The target is a GFA family protein from Oceanospirillum sediminis, or possibly one domain of it.

Target sequence: MPLHGRCLCGQVHYQILKPIDRVYHCHCETCRKAHGSAFSSVAAVAEDAMVISGTEYLSRYESSPGKWRYFCRHCGTQVYARRSEARHYILRLGSLDTELDFPEQEHIWLSDKASWYELHRQCPEYQQSGP

The site spans several strands and the loops beside them, mixing charged side chains with exposed rings and cysteines. The binder is a 79-residue minibinder with three helices.

Starting binder: QNKLSKEDYIKKQKKKKKKIIRILLIIIKKLEKLLRKTGNPKLKKIIKKLILKLVKKVKYLAKQIGGKDYKYFIVIADV

This is the structural model for those sequences.
Amino acid sequence: MPLHGRCLCGQVHYQILKPIDRVYHCHCETCRKAHGSAFSSVAAVAEDAMVISGTEYLSRYESSPGKWRYFCRHCGTQVYARRSEARHYILRLGSLDTELDFPEQEHIWLSDKASWYELHRQCPEYQQSGP
Amino acid sequence: QNKLSKEDYIKKQKKKKKKIIRILLIIIKKLEKLLRKTGNPKLKKIIKKLILKLVKKVKYLAKQIGGKDYKYFIVIADV
């Protein structure tokens, strides 16, 4: 069964045609500011596995040269990030409606972790990238 | 230097490439922070070019490793 997701107002919505079995919780400063949150939960999705509608309602911000963060301009929901010429999306799982059944997870970029957020030790933790 | 099995040599080369990628990713993050702090347009242009160059190097090295490691480092770079 495909996975489904949408922005808060529903104008941007998508299906994912392949399972998501690994999730990353990114604590880098850019993710925290872009989401207004302690971290951003993401998964990589191949270009050919994602069917997206309502892209006319997306706006984007270039957070690093060649890297664009896409969000619904009406409700603000962050949907995905993508580098120029990439053949994949970095999906923001906050927009996902379908439940994932115990995917593998890890925290990354903990060197930028918010001081006011307390981490629960339930998955692998890395100060920058993984091992 | 002693003989290494083909598998040992390949494993050692992958470990070296992973270490280089991790260092490059840290440098990219530091450059991104510097880019946000500077108001000098000439310096901004130089920093942007350097970031793009380093991202290309990360992806090149990750592609040489391949497999799950390629996918992993692409997520780390593109998040």

All structures and outcomes here come from computation, not experiment. Each variant carries mutations in the binder and is compared with the parent, the best design up to that point.

## Variant 1: L52G

Q: Leu52, in the binder's second helix, rests against target Pro65. Does L52G show enhanced predicted affinity over the parent?

A: No, diminished. Glycine makes no lasting contact, and binder Val79 loses target Val42. Removing the side chain probably uncovers the proline ring and may loosen the helix.

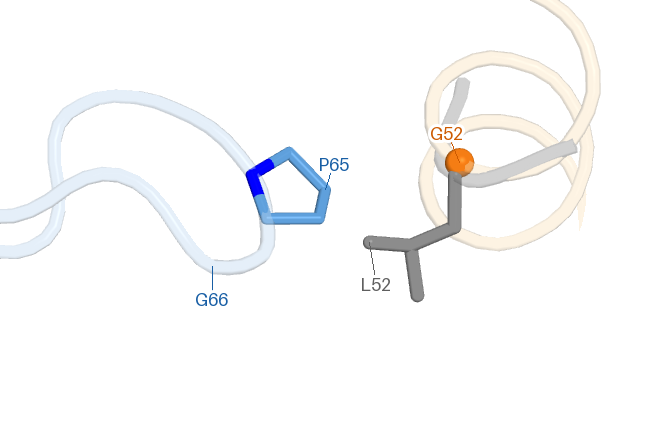
L52G near target Pro65 and Gly66, with the old side chain gray, the new one orange and target residues blue. Each close-up shows one of several predicted models, with close polar atoms joined by dashes; a bond that most other predictions lack is treated as absent in the text.

## Variant 2: A77L

Q: Ala77, in the third helix, hydrogen-bonds through its backbone to target Arg83. Predicted gain, loss or no change from A77L?

A: Gain, and this becomes the parent. Leu77 keeps that bond and adds a backbone bond to target Lys67, though contacts with target His88 and Val42 disappear elsewhere. The leucine side chain finds no new partner, so it may help by settling the backbone.

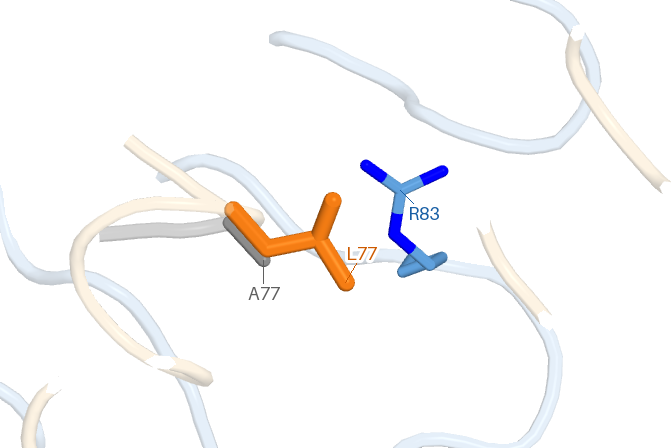
A77L beside target Arg83.

## Variant 3: Q1N+I26V+I28T+V79A

Q: Gln1 and Ile28 have no steady partner, and Ile26 grazes target Trp109. The terminal Val79 touches target Cys26 and Ile108, its backbone bonding to target Lys67 and Arg69. Is Q1N+I26V+I28T+V79A harmful or helpful in the model?

A: Neither, apparently. Positions 1, 26 and 28 behave as before. Ala79 keeps target Cys26 and switches its backbone bonding to target Arg92. Binder Ile76 gains a hydrogen bond while Tyr72 loses one, so the changes may cancel.

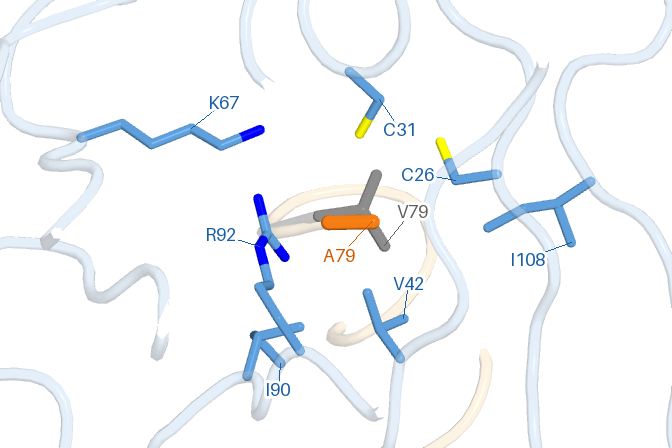
V79A among target Cys26, Lys67, Arg92 and Ile108.

## Variant 4: E32S

Q: Glu32, in the first helix, lies against target Ser64 and hydrogen-bonds to it. Consider E32S. Does it raise, lower or preserve predicted binding?

A: Lowers it. Ser32 hardly reaches target Ser64. The smaller side chain probably leaves a gap, and a new salt bridge from binder Lys29 to target Asp112 does not make up for it.

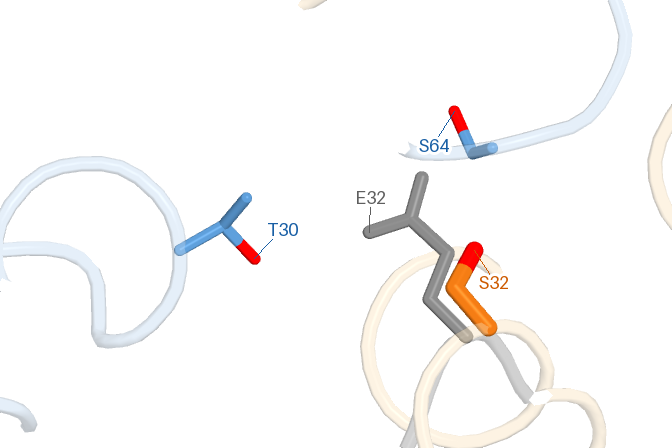
E32S near target Thr30 and Ser64.

## Variant 5: K59Y+K71E+Y72H+V79A

Q: Lys59 sits near the like-charged target Arg83, and Lys71 has no steady partner. Tyr72 touches target Tyr24 and bonds to target Glu106, while Val79 contacts target Cys26, Ile108, Lys67 and Arg69. Would K59Y+K71E+Y72H+V79A make a better predicted binder?

A: Probably, yes, and it becomes the parent. Tyr59 lies against target Arg83 and His88. Glu71 bonds to target Tyr24 and touches target Ala44, His72 keeps the bond to target Glu106, and Ala79 again reaches target Arg92. Relieving repulsion and adding contacts at 59 and 71 plausibly help, but no mutation is isolated.

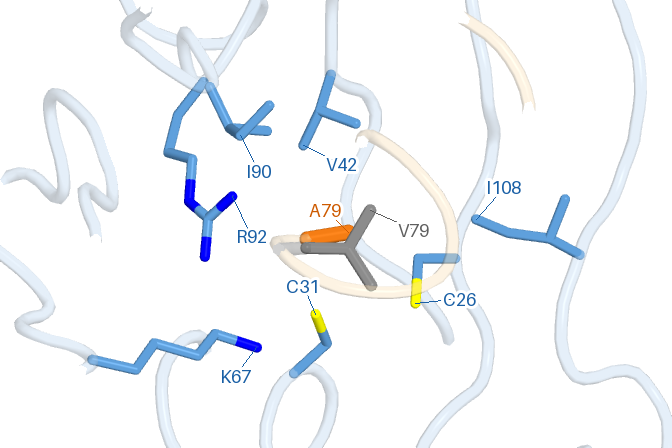
V79A with target Cys26, Val42, Arg92 and Ile108.

## Variant 6: I26V

Q: Ile26, in the first helix, only brushes target Trp109. Does I26V show enhanced predicted affinity?

A: No, comparable, so the parent stays. Val26 touches target Gln128 instead. This position seems too peripheral for one methyl group to matter.

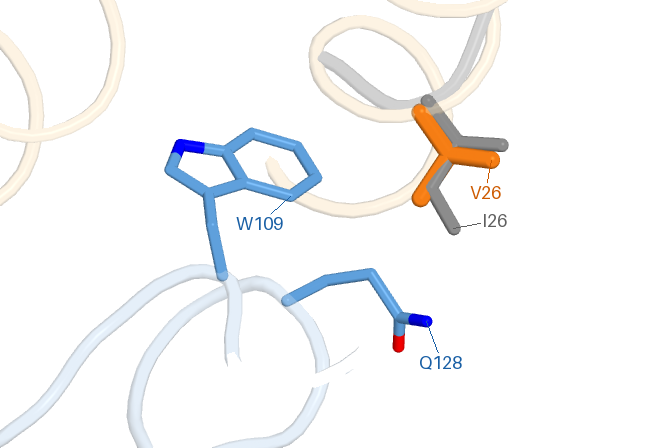
I26V near target Trp109 and Gln128.

## Variant 7: K33Q+L35M+I74A+A79L

Q: Lys33 forms a salt bridge with target Asp112. Leu35, Ile74 and Ala79 touch target Pro65, His88 and Cys26, respectively. Predicted gain, loss or no change from K33Q+L35M+I74A+A79L?

A: Loss. Met35 stays on the proline and Leu79 adds target Val42 and Ile108, but Gln33 gives up the salt bridge and Ala74 scarcely meets target His88. Binder Tyr59 also leaves that histidine, and Arg36 loses its salt bridge. Thinner packing around the histidine may contribute, though the blame cannot be assigned.

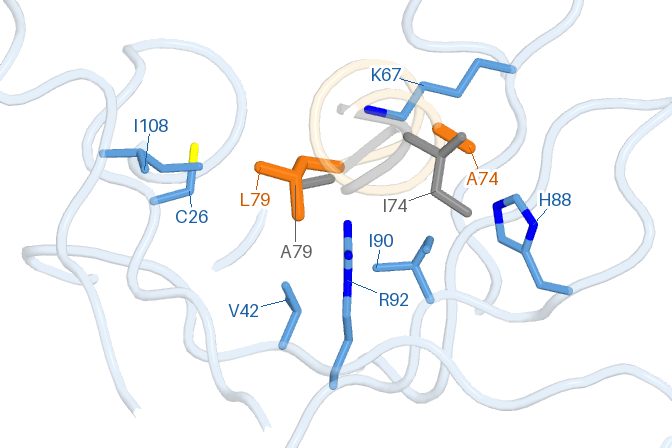
A79L and I74A with target Cys26, Val42, His88 and Ile108.

## Variant 8: I51L

Q: Ile51, in the second helix, leans on target Pro65. Is I51L harmful or helpful to predicted binding?

A: Neither, apparently. Leu51 makes the same contact, suggesting that the proline needs a nonpolar neighbour here, whichever way it branches.

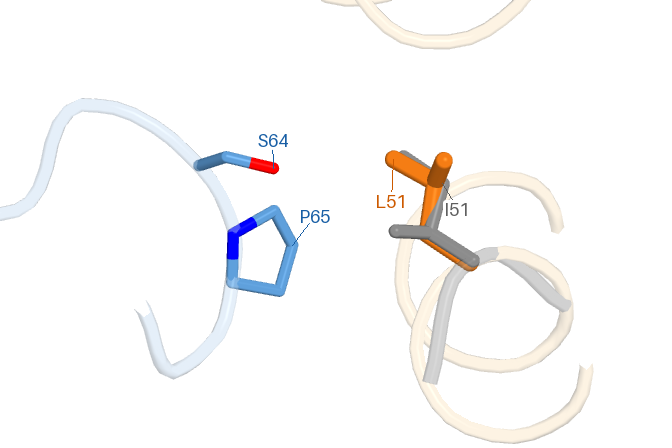
I51L beside target Ser64 and Pro65.

## Variant 9: L77Y

Q: Leu77 now lies against target Arg83 as well as bonding to it through the backbone. Consider L77Y. Does it raise, lower or preserve modelled binding?

A: Lowers it sharply. Tyr77 keeps both interactions, but the binder shifts on the target. Binder Leu25 and Lys29 come off target Trp109, and Glu32 loses its bond to target Ser64. Leucine fits here, whereas the larger, rigid ring probably cannot without displacing the first helix.

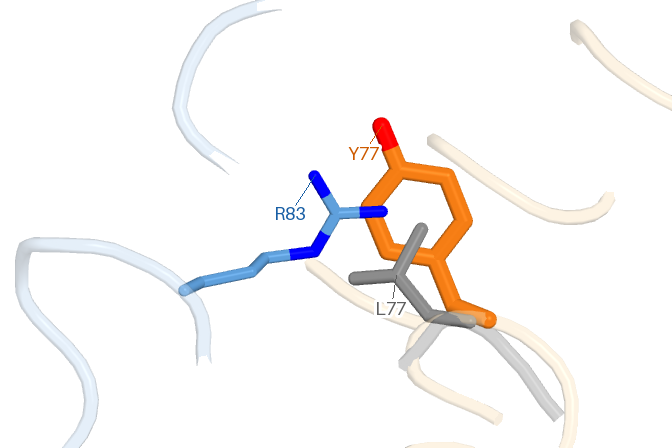
L77Y beside target Arg83.

## Variant 10: E32V

Q: Glu32 still both touches and hydrogen-bonds to target Ser64. Would E32V make a better predicted binder?

A: Probably not; it looks unchanged. Val32 keeps the packing without the bond, and binder Arg36 trades its salt bridge for hydrogen bonds to target Thr30 and Ser63. Since serine did worse, filling this space probably matters more than polarity.

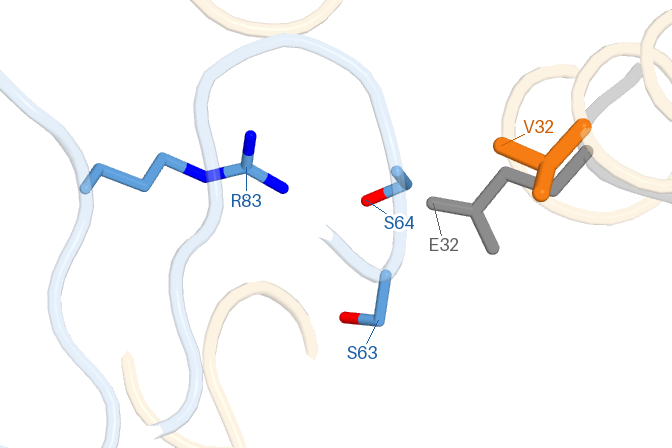
E32V near target Ser63, Ser64 and Arg83.

## Variant 11: H72I

Q: His72, in the third helix, hydrogen-bonds to target Glu106. Does H72I show enhanced predicted affinity?

A: No, comparable. Ile72 cannot make that bond, but it settles against target Tyr24, as does binder Glu71. Nonpolar contact with the ring may offset the lost bond.

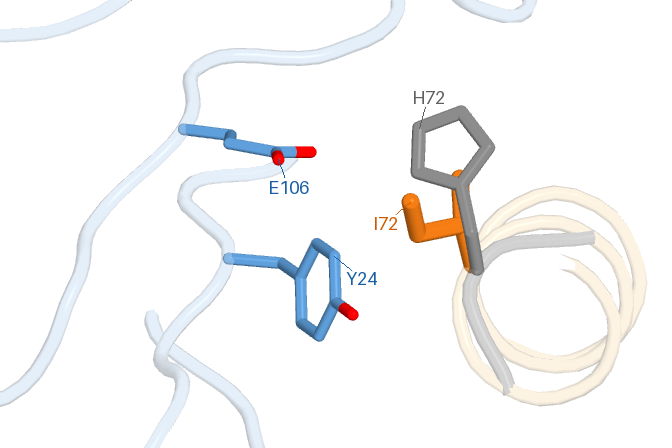
H72I with target Tyr24 and Glu106.

## Variant 12: K33E

Q: Lys33, in the first helix, pairs with target Asp112. Predicted gain, loss or no change from K33E?

A: No change, even though Glu33 puts a negative charge near the aspartate. Binder Ala79 gains a backbone bond to target Lys67, which may compensate. The salt bridge may also be worth little, as is common for pairs exposed to water.

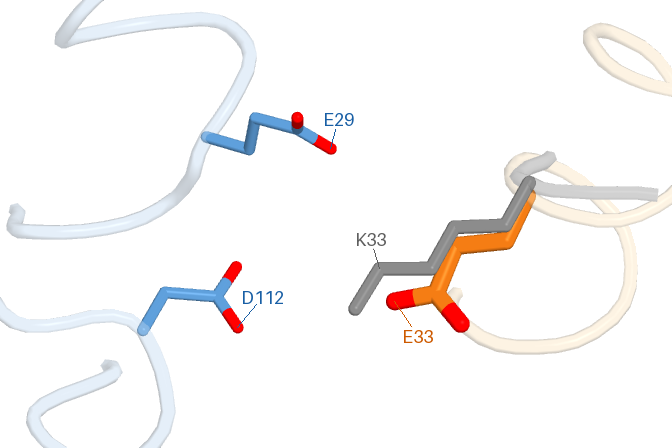
K33E near target Glu29 and Asp112.

## Variant 13: L35F+L52I+Y59K+A79R

Q: Leu35 and Leu52 flank target Pro65, Tyr59 covers target Arg83 and His88, and Ala79 meets target Cys26 and Arg92. Is L35F+L52I+Y59K+A79R harmful or helpful in the model?

A: Harmful, apparently. Phe35 holds the proline, but Ile52 loses it. Arg79 reaches target Cys26, Cys28 and Cys31 while approaching target Lys67 and Arg83, and Lys59 also faces that arginine. Charge repulsion and lost packing are both plausible causes, and this variant cannot separate them.

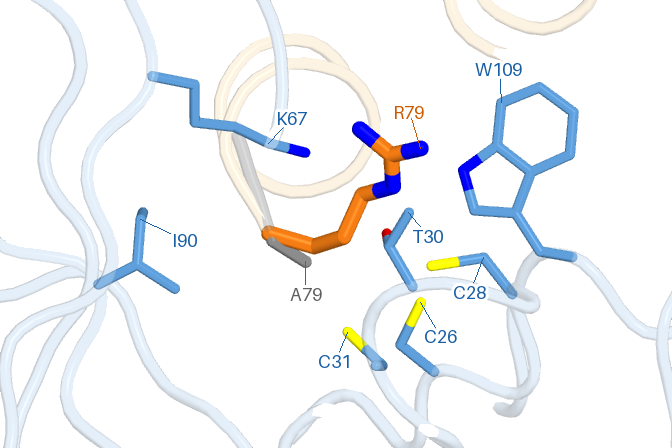
A79R among target Cys26, Cys28, Cys31 and Lys67.

## Variant 14: I26V+I28T+E71Q+I76A

Q: Ile26 skims target Trp109, and Ile28 has no steady partner. Glu71 engages target Tyr24 and Ala44, while Ile76 lies on target Ile108 and Trp109. Consider I26V+I28T+E71Q+I76A. Does it raise, lower or preserve predicted binding?

A: Preserves it. Val26 touches target Trp109 and Gln128, Thr28 stays free, and Gln71 still bonds to target Tyr24, so that bond needs no charge. Ala76 exchanges its packing for target Ser129 but keeps a backbone bond to target Trp109, which may matter more than the side chain.

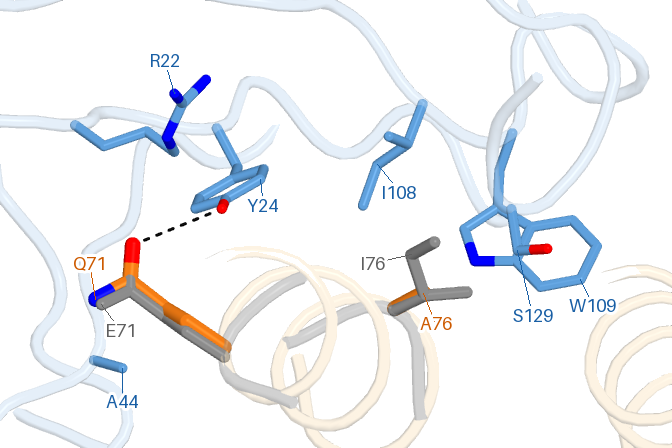
I76A and E71Q with target Tyr24, Ala44, Ile108, Trp109 and Ser129.

## Variant 15: V55Q

Q: Val55, in the second helix, presses against target Arg83. Would V55Q make a better predicted binder?

A: Probably not; it looks worse. Gln55 hydrogen-bonds to target Arg83 and the backbone of target Pro65, but the nonpolar packing is gone. The new bonds may not repay the cost of taking a flexible amide out of water.

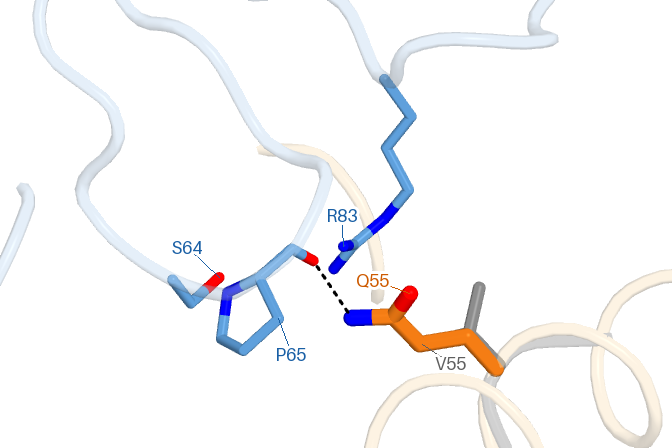
V55Q near target Ser64, Pro65 and Arg83.

## Variant 16: I76W

Q: Ile76 rests on target Ile108 and Trp109, with a backbone bond to the latter. Does I76W show enhanced predicted affinity?

A: No, comparable. Trp76 keeps all this and extends to target Tyr126, Gln128, Ser129 and Gly130. The extra contact brings no evident benefit. With alanine also tolerated among other mutations, the shared backbone bond again looks more important than size.

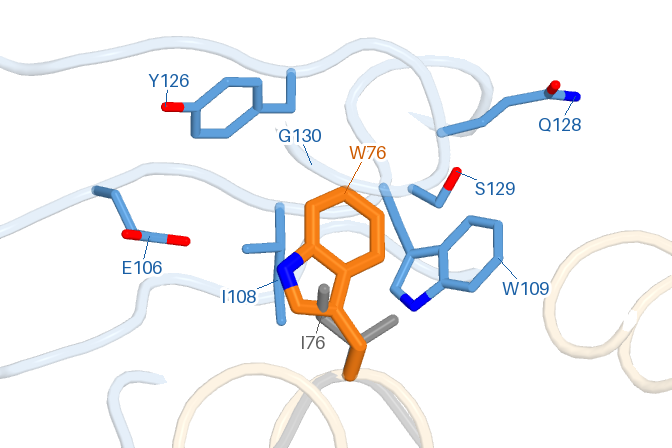
I76W with target Ile108, Trp109, Tyr126 and Gln128.

## Variant 17: I51V

Q: Ile51 is one of several binder side chains around target Pro65. Predicted gain, loss or no change from I51V?

A: No change. Val51 still reaches the ring, so any of the similar aliphatic residues tried here seems to serve.

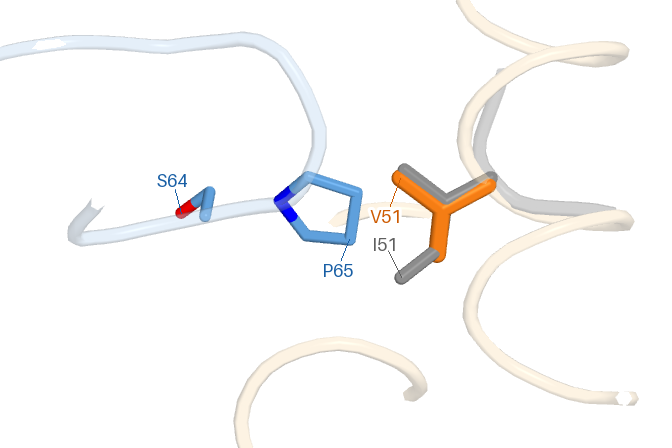
I51V beside target Ser64 and Pro65.

## Variant 18: R36H

Q: Arg36, in the first helix, forms a salt bridge with target Glu29. Is R36H harmful or helpful to predicted binding?

A: Neither, apparently. His36 bonds to the backbone of target Ser63 instead, and binder Leu77 loses its backbone bond to target Arg83. This salt bridge, too, appears replaceable.

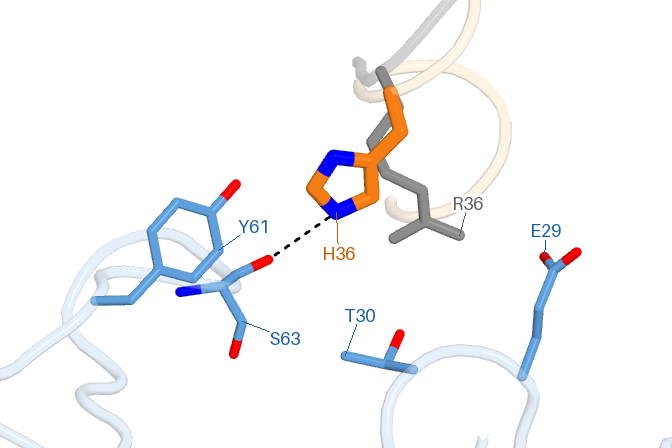
R36H near target Glu29, Thr30 and Ser63.

## What the target wants

The best design is variant 5, carrying K59Y+K71E+Y72H+A77L+V79A relative to the start. It is predicted to bind better than the starting design, with a confidently modelled interface.

Final binder: QNKLSKEDYIKKQKKKKKKIIRILLIIIKKLEKLLRKTGNPKLKKIIKKLILKLVKKVYYLAKQIGGKDYEHFIVILDA

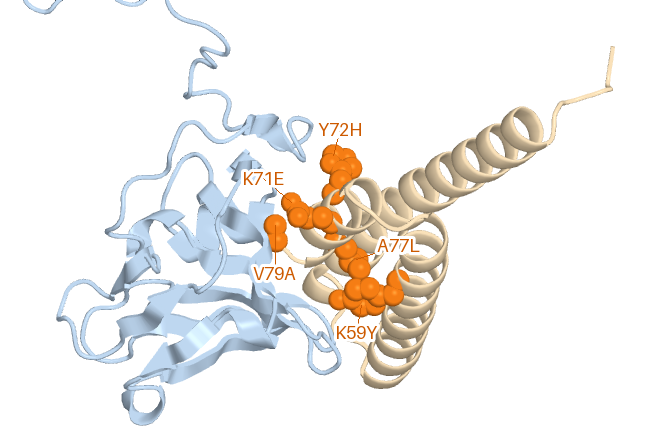
The final complex, with the target pale blue, the binder pale orange and side chains that differ from the start as orange spheres.

The predictions favor nonpolar packing around target Pro65 and Arg83: leucine at binder position 52, valine at 55, leucine at 77 and a medium aliphatic residue at 51. Position 32 needs enough bulk to meet target Ser64, from glutamate or valine. Tyrosine at 59, a hydrogen-bonding side chain at 71 and a small residue at 79 also look suitable, though their support comes only from combined mutations.

Binder Leu25 and Lys29 on target Trp109, and Asp78 paired with target Arg83, are part of the final interface but were never mutated. Positions 26, 33, 36, 72 and 76 appear forgiving.

The predictions argue against glycine at 52, serine at 32, glutamine at 55 and, above all, tyrosine at 77. More tentatively, they discourage positive charge at 59 and 79, near the target's own basic residues.